Interviewer: How does a small protein grip a surface where greasy side chains and exposed strand backbone lie beside a cluster of acids? That is the problem this PqqD family protein from Bacillales poses for an 87-residue minibinder.

The target sequence is MKINPYVRTVDEDGEKVLFDTKRGLFYGIDEIGADIWMGIESGLDMDAIFTLMQHKYAGVSRQQLYIDIETFIAELKRSKLIKKR

The starting binder is SDRILRLFKRMARRNPDPEVRRAARDLLREAFGVEVPEEGGEAEVEAADAEFRRTHRYGAITREPVDREAGARAFEALVRVSRRAAQ

A model of the two together, with the target as the first chain:
């Protein structure tokens, strides 16, 4: 997975706004979404992102966290904000 | 459900850098037709933000600006001042 190069971002208090400069669309993502996004920027795969986020979000159900990460990544792909390698 | 406007409103009211606050206000006005006060109401903004976080899950929420070119220019200006503020 990798970020499309035409996507720009700005950070606010752990959250992010993403701007698709090709389509002219804004996307808002919360702190969990921002952590996933930064993992993708760093070249992490799904399992690596999950491992890091388990550590950070220890109070969240592991099964629910995995589903949420998977769902969010699917949304990013569907929106063409990321692409397969 | 309007996470994008919420985030920009938070930047406009709560960001510690006055240049970031101004750029976010300009973006809200130019890209979305939304006016926000320059000063005041920080506690109300923080309370609304906390309530939004409690009631909404993560996800990518999309929003189309009323003017794509104005939105692009205003966002780039916000990015520039945000990077300076982080240095």
């Amino acid at each position: 997975m990798k970020i499309n190069p035409y996507v720009r971002t700005v950070d606010e208090d752990g959250e992010k706004v993403l701007f698709d400069t090709k389509r002219g669309l804004f996307y808002g993502i919360d702190e969990i979404g921002a952590d996933i996004w930064m993992g993708i920027e760093s070249g992490l795969d799904m399992d690596a992102i999950f491992t890091l986020m388990q550590h950070k979000y220890a109070g969240v159900s592991r099964q629910q966290l995995y589903i949420d990460i998977e769902t969010f990544i699917a949304e990013l792909k569907r929106s063409k904000l990321i692409k397969k390698r | 459900s309007d996470r994008i406007l919420r985030l920009f409103k938070r930047m406009a009211r709560r960001n510690p850098d006055p240049e970031v606050r101004r750029a976010a206000r300009d973006l809200l006005r130019e890209a979305f037709g939304v006016e926000v006060p320059e000063e005041g109401g920080e506690a109300e903004v923080e309370a609304a933000d906390a309530e939004f976080r409690r009631t909404h899950r993560y996800g990518a929420i999309t929003r189309e600006p009323v003017d794509r070119e104005a939105g692009a220019r205003a966002f780039e200006a916000l990015v520039r001042v945000s990077r300076r503020a982080a240095q």

Designer: All the structures and binding effects here are predicted by computation, and none is measured. Each variant is compared with the parent sequence, meaning the best binder up to that point.

Interviewer: What does Phe8Ile do in the binder's first helix?

Designer: It makes no clear predicted difference, so Phe8 stays. The ring rests against target Val17 and Phe26, whereas isoleucine only grazes Val17. Binder Leu27 and Ala31 now reach target Phe26, which may compensate.

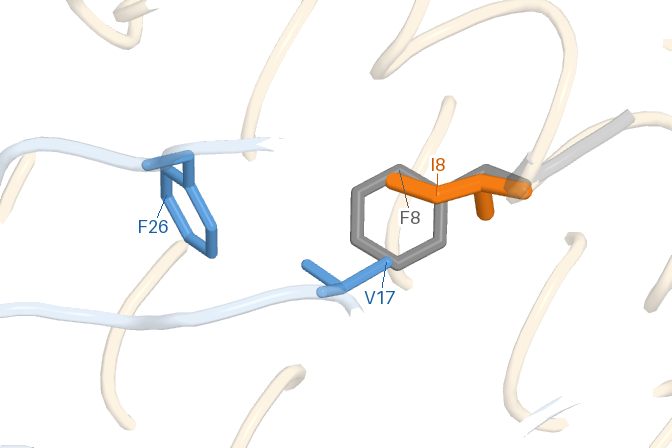
Phe8Ile is shown with the old side chain in gray, the new one in orange, and target Val17 and Phe26 in blue. The close-ups each come from a single predicted structure, whose polar contacts are dashed; a bond that most other predictions lack is treated as absent in the text.

Interviewer: And Gly71Lys, in the fourth helix?

Designer: That variant underperforms in silico. Either residue only brushes target Phe26, but contacts rearrange elsewhere, and binder Ile61 loses its backbone hydrogen bond to target Gly28. A long side chain may be hard to accommodate where glycine has none.

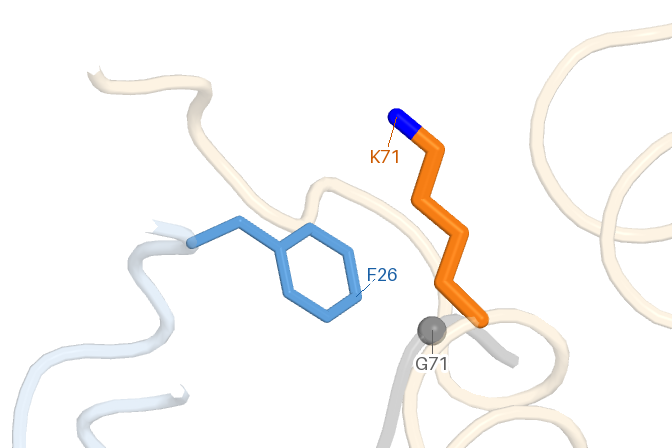
Gly71Lys is shown beside target Phe26.

Interviewer: What about Arg53Asn, in the third helix?

Designer: It gives a predicted loss. Arginine forms salt bridges with target Asp13 and Glu15, while asparagine offers just a hydrogen bond to Glu15. Binder Arg10 also lets go of target Glu12. A long, positive side chain probably suits these acids better than a short, neutral one.

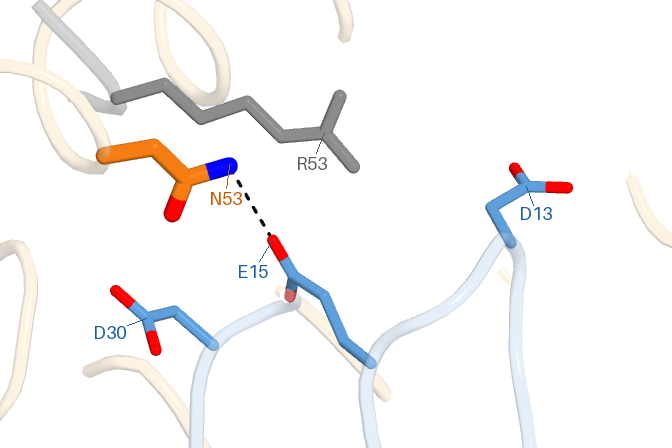
Arg53Asn appears with target Asp13, Glu15 and Asp30.

Interviewer: How does Arg6Asn fare in the first helix?

Designer: It comes out about level in silico and is not kept. The salt bridge to target Glu15 disappears, as do others nearby, while binder Ile4 gains contact with target Val17 and Gly28, and binder Leu7 with target Lys16. The extra packing may offset the lost charge pairs.

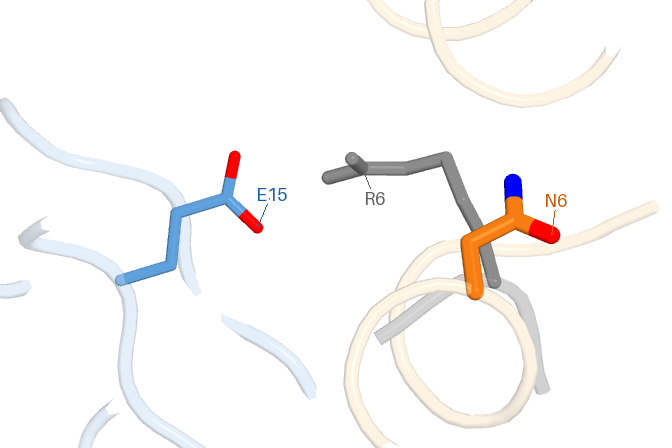
Arg6Asn is drawn with target Glu15.

Interviewer: What happens with Tyr58Lys + Gly59His, in the loop after the third helix?

Designer: There is a large predicted loss. In the parent sequence, Tyr58 hydrogen-bonds to target Asp30 and Asp68 and leans on Phe72, while Gly59 skims the surface. Neither replacement holds a lasting contact, the binder shifts, and its Ile61 loses the backbone bond to target Gly28. The two swaps come together, so neither can take the blame alone.

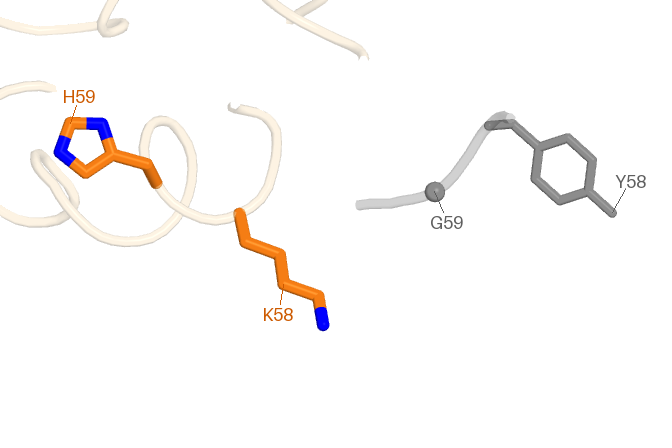
Tyr58Lys + Gly59His is shown with the parent binder laid onto the variant's pose.

Interviewer: And Phe8Tyr + Gly71Ser, in the first and fourth helices?

Designer: The pair underperforms by a wide margin in silico. Both original residues lie by target Phe26, but the variant cannot be placed reliably, so its contacts are unknown. Each swap adds a hydroxyl, and burying those near a hydrophobic patch could be costly, though that is conjecture.

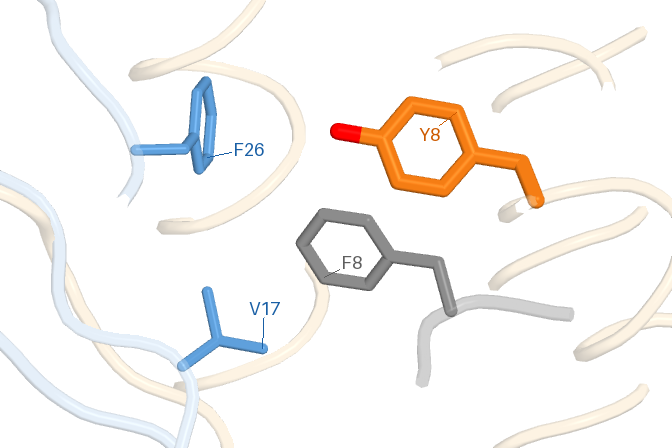
Phe8Tyr is shown near target Val17 and Phe26, with the variant laid onto the parent's pose.

Interviewer: What does Arg3Phe do, near the start of the first helix?

Designer: Predicted binding is essentially unchanged, and the parent sequence stands. Like arginine, phenylalanine lies along target Gly28, Ile29 and Asp30, and it also reaches Glu15. That suggests a positive charge is dispensable at this position.

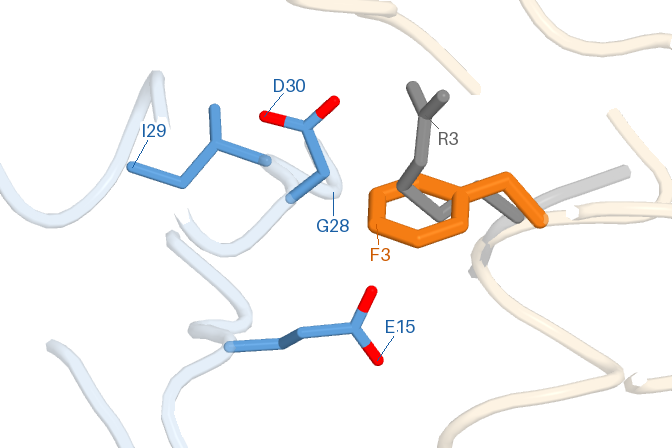
Arg3Phe appears among target Glu15, Gly28, Ile29 and Asp30.

Interviewer: How about Arg3Lys + Gly71Ile?

Designer: Together they bring a large predicted loss. Lysine gives up arginine's contacts, while isoleucine presses against target Phe26. Binder Arg53 loses its salt bridge to target Glu15, and binder Ile61 and Thr62 lose their holds on target Gly28 and Tyr27. Those last losses also occur with Gly71Lys, hinting that bulk at 71 disturbs the fit, although the swap at 3 may contribute.

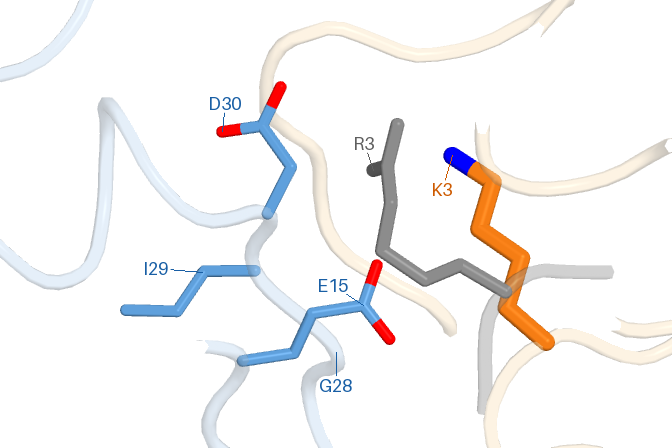
Arg3Lys is drawn with target Glu15, Gly28, Ile29 and Asp30.

Interviewer: What comes of Tyr58Pro, in the loop?

Designer: It gives a predicted gain and becomes the parent sequence. Proline surrenders tyrosine's hydrogen bonds and packing, only grazing target Asp30 and Ile32. However, binder His56 and the backbone of Gly59 now hydrogen-bond to that aspartate. Proline restricts the backbone and may favor a loop shape that presents those neighbors. So losing tyrosine's contacts seems insufficient to explain the Tyr58Lys + Gly59His result.

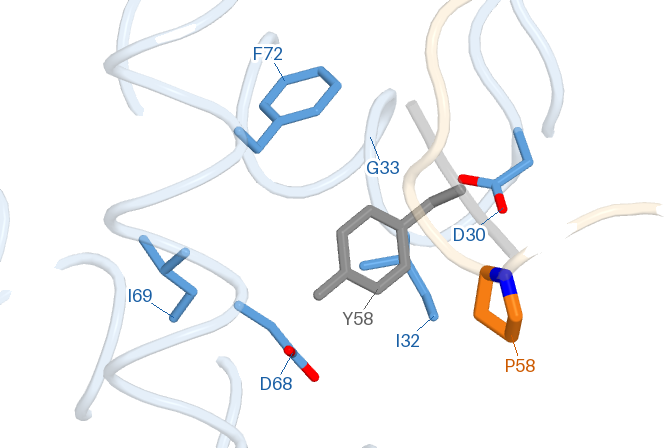
Tyr58Pro is shown with target residues including Asp30, Ile32, Asp68 and Phe72.

Interviewer: And Ala31Val + Val81Ala, in the second and fourth helices?

Designer: This variant outperforms the parent sequence in silico, and both swaps carry forward. Val31 just reaches target Phe26, where alanine has no stable contact, and position 81 stays off the target either way. The contacts do not really explain the gain, and neither swap can be credited separately.

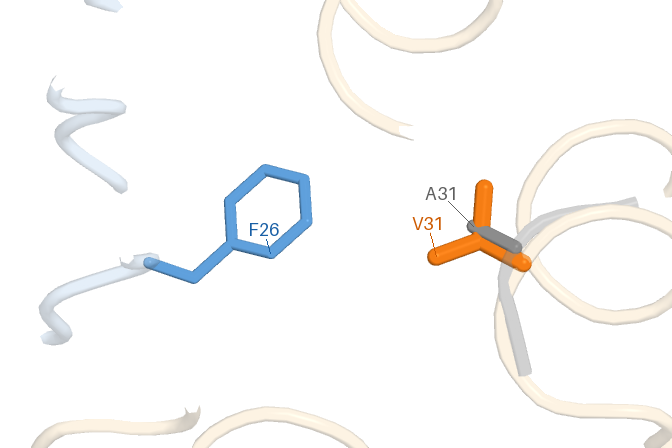
Ala31Val appears beside target Phe26.

Interviewer: What does Ile61Lys do, just before the binder's strand?

Designer: The result is a predicted loss. In the current parent sequence, isoleucine nestles among target Tyr27, Ile29, Phe72, Glu75 and Leu76. Lysine adds hydrogen bonds to target Ser79 and the Glu75 backbone but leaves Ile29 and Phe72. Polar bonds apparently do not repay the lost packing in this largely hydrophobic pocket.

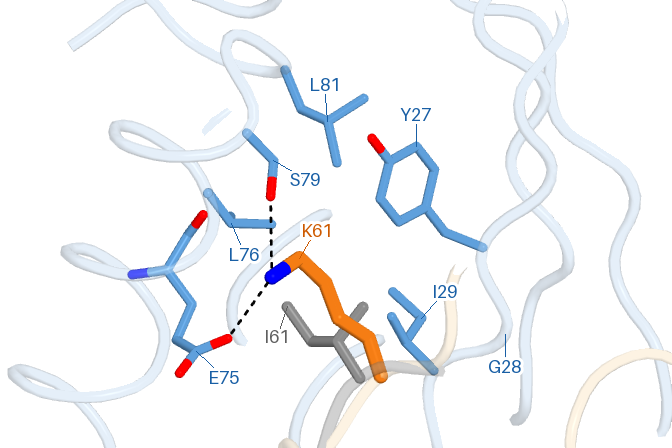
Ile61Lys is drawn with target residues including Tyr27, Ile29, Glu75, Leu76 and Ser79.

Interviewer: And Arg63Glu, within that strand?

Designer: It is about even in silico, so arginine remains. Both residues lie against target Tyr27, and glutamate also meets Leu25. Since reversing the charge has so little effect, charge probably matters little here.

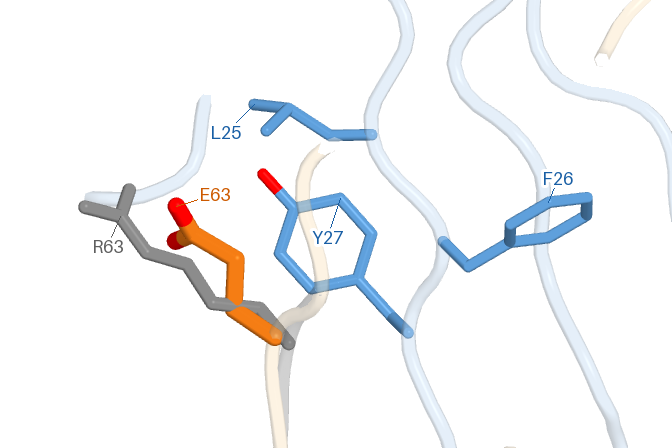
Arg63Glu is shown alongside target Leu25, Phe26 and Tyr27.

Interviewer: How does Arg68Gln + Val79Gln fare in the fourth helix?

Designer: Neither a gain nor a loss is predicted, and the pair is set aside. Arg68 rests on target Thr21 and Gly24, whereas Gln68 keeps Gly24 and hydrogen-bonds to the backbone of Thr21 and Lys22. Gln79 retains valine's contact with target Val10, adding Arg8 and a bond to the Thr9 backbone. Binder Glu76 loses its salt bridge to target Arg8, so the changes may cancel.

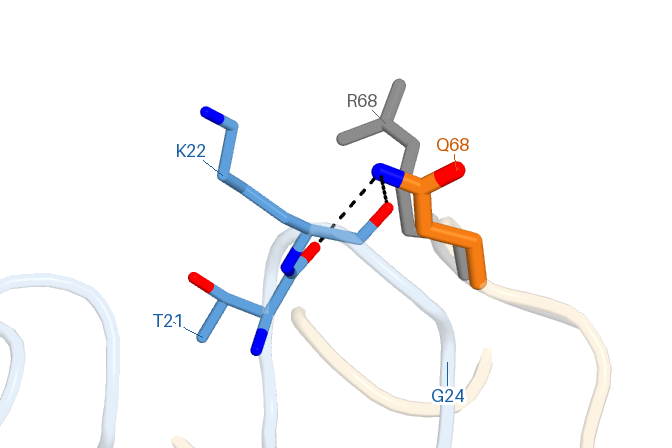
Arg68Gln appears with target Thr21, Lys22 and Gly24.

Interviewer: What about Phe32Trp, in the second helix?

Designer: It roughly matches the parent sequence in silico and is not adopted. Either ring sits against target Phe26, and the larger one finds no additional partner.

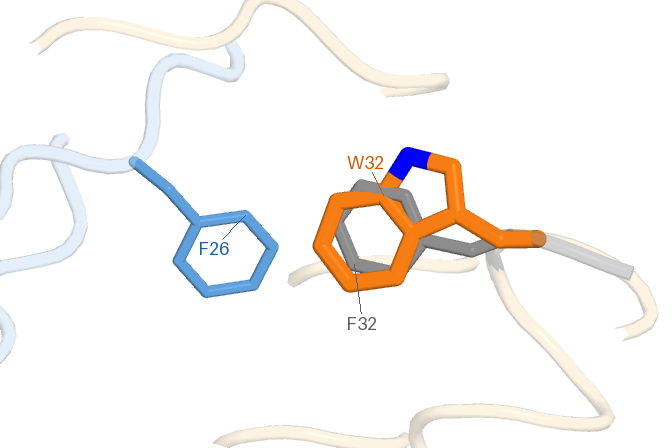
Phe32Trp is drawn next to target Phe26.

Interviewer: And Leu7Ile, in the first helix?

Designer: Predicted binding holds steady, so leucine stays. Both isomers touch target Glu15 and Val17, suggesting that either branching pattern fits. The salt bridge from binder Arg10 to target Glu12 drops out without evident cost.

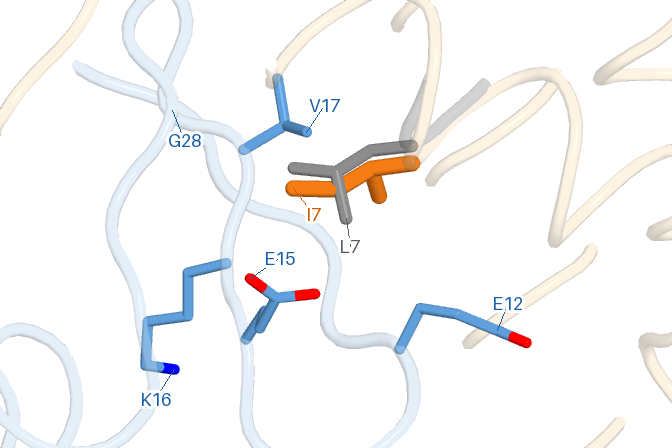
Leu7Ile is shown with target Glu12, Glu15, Lys16, Val17 and Gly28.

Interviewer: What does Arg3Asn do in the same helix?

Designer: It yields a predicted gain and is kept. In this parent sequence Arg3 no longer has a persistent target contact, and asparagine only brushes target Gly28. Binder Thr62 gains a hydrogen bond to the Gly28 backbone, and binder Leu7 reaches target Glu12, while binder Asn15 loses its bond to that glutamate. The benefit may be indirect, with a shorter side chain letting other residues settle.

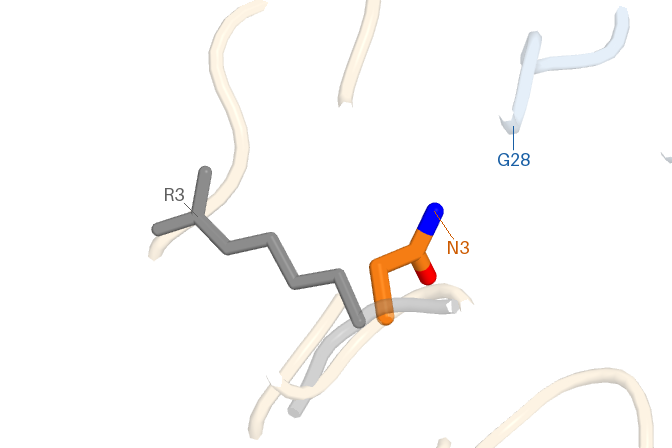
Arg3Asn appears beside target Gly28.

Interviewer: Which design comes out best overall?

Designer: The one carrying Arg3Asn + Ala31Val + Tyr58Pro + Val81Ala. It far outperforms the starting binder in silico, and its interface is predicted with confidence.

Its sequence is SDNILRLFKRMARRNPDPEVRRAARDLLREVFGVEVPEEGGEAEVEAADAEFRRTHRPGAITREPVDREAGARAFEALVRASRRAAQ

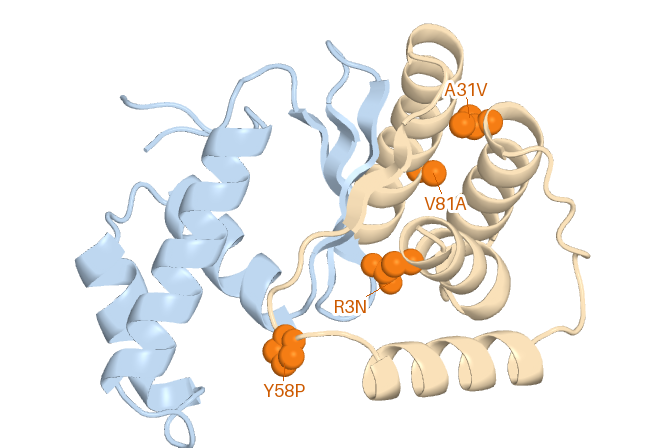
The whole complex is shown with the target in pale blue, the binder in pale orange, and side chains that differ from the start as orange spheres.

Interviewer: So what does this target want from a binder?

Designer: The predictions favor hydrophobic cover over target Val10, Val17, Phe19 and Phe26. Binder Ile4, Leu7, Phe8, Met11, Phe32, Val66, Phe75, Leu78 and Val79 supply it, though for several of these the evidence is modelled contact alone. Beside that patch, arginines at binder positions 6, 10 and 53 can pair with target Glu12, Asp13 and Glu15. Arg53 appears less replaceable than Arg6 in the starting binder, even though its salt bridges are absent from the final model.

They also favor backbone pairing from binder Thr62, Glu64 and Val66 to target Gly28, Phe26 and Gly24, with a hydrophobic side chain at binder position 61. In the binder's loop, the preferred arrangement has Pro58, with His56 and Gly59 bonding to target Asp30. A small, neutral asparagine suits binder position 3, and Val31 and Ala81 are supported only as a pair.

The predictions argue against lysine at binder position 61, asparagine at 53, and the combination of Lys58 with His59. Gly71 is best left alone, since every variant that replaces it underperforms in silico, although only the lysine swap is seen in isolation.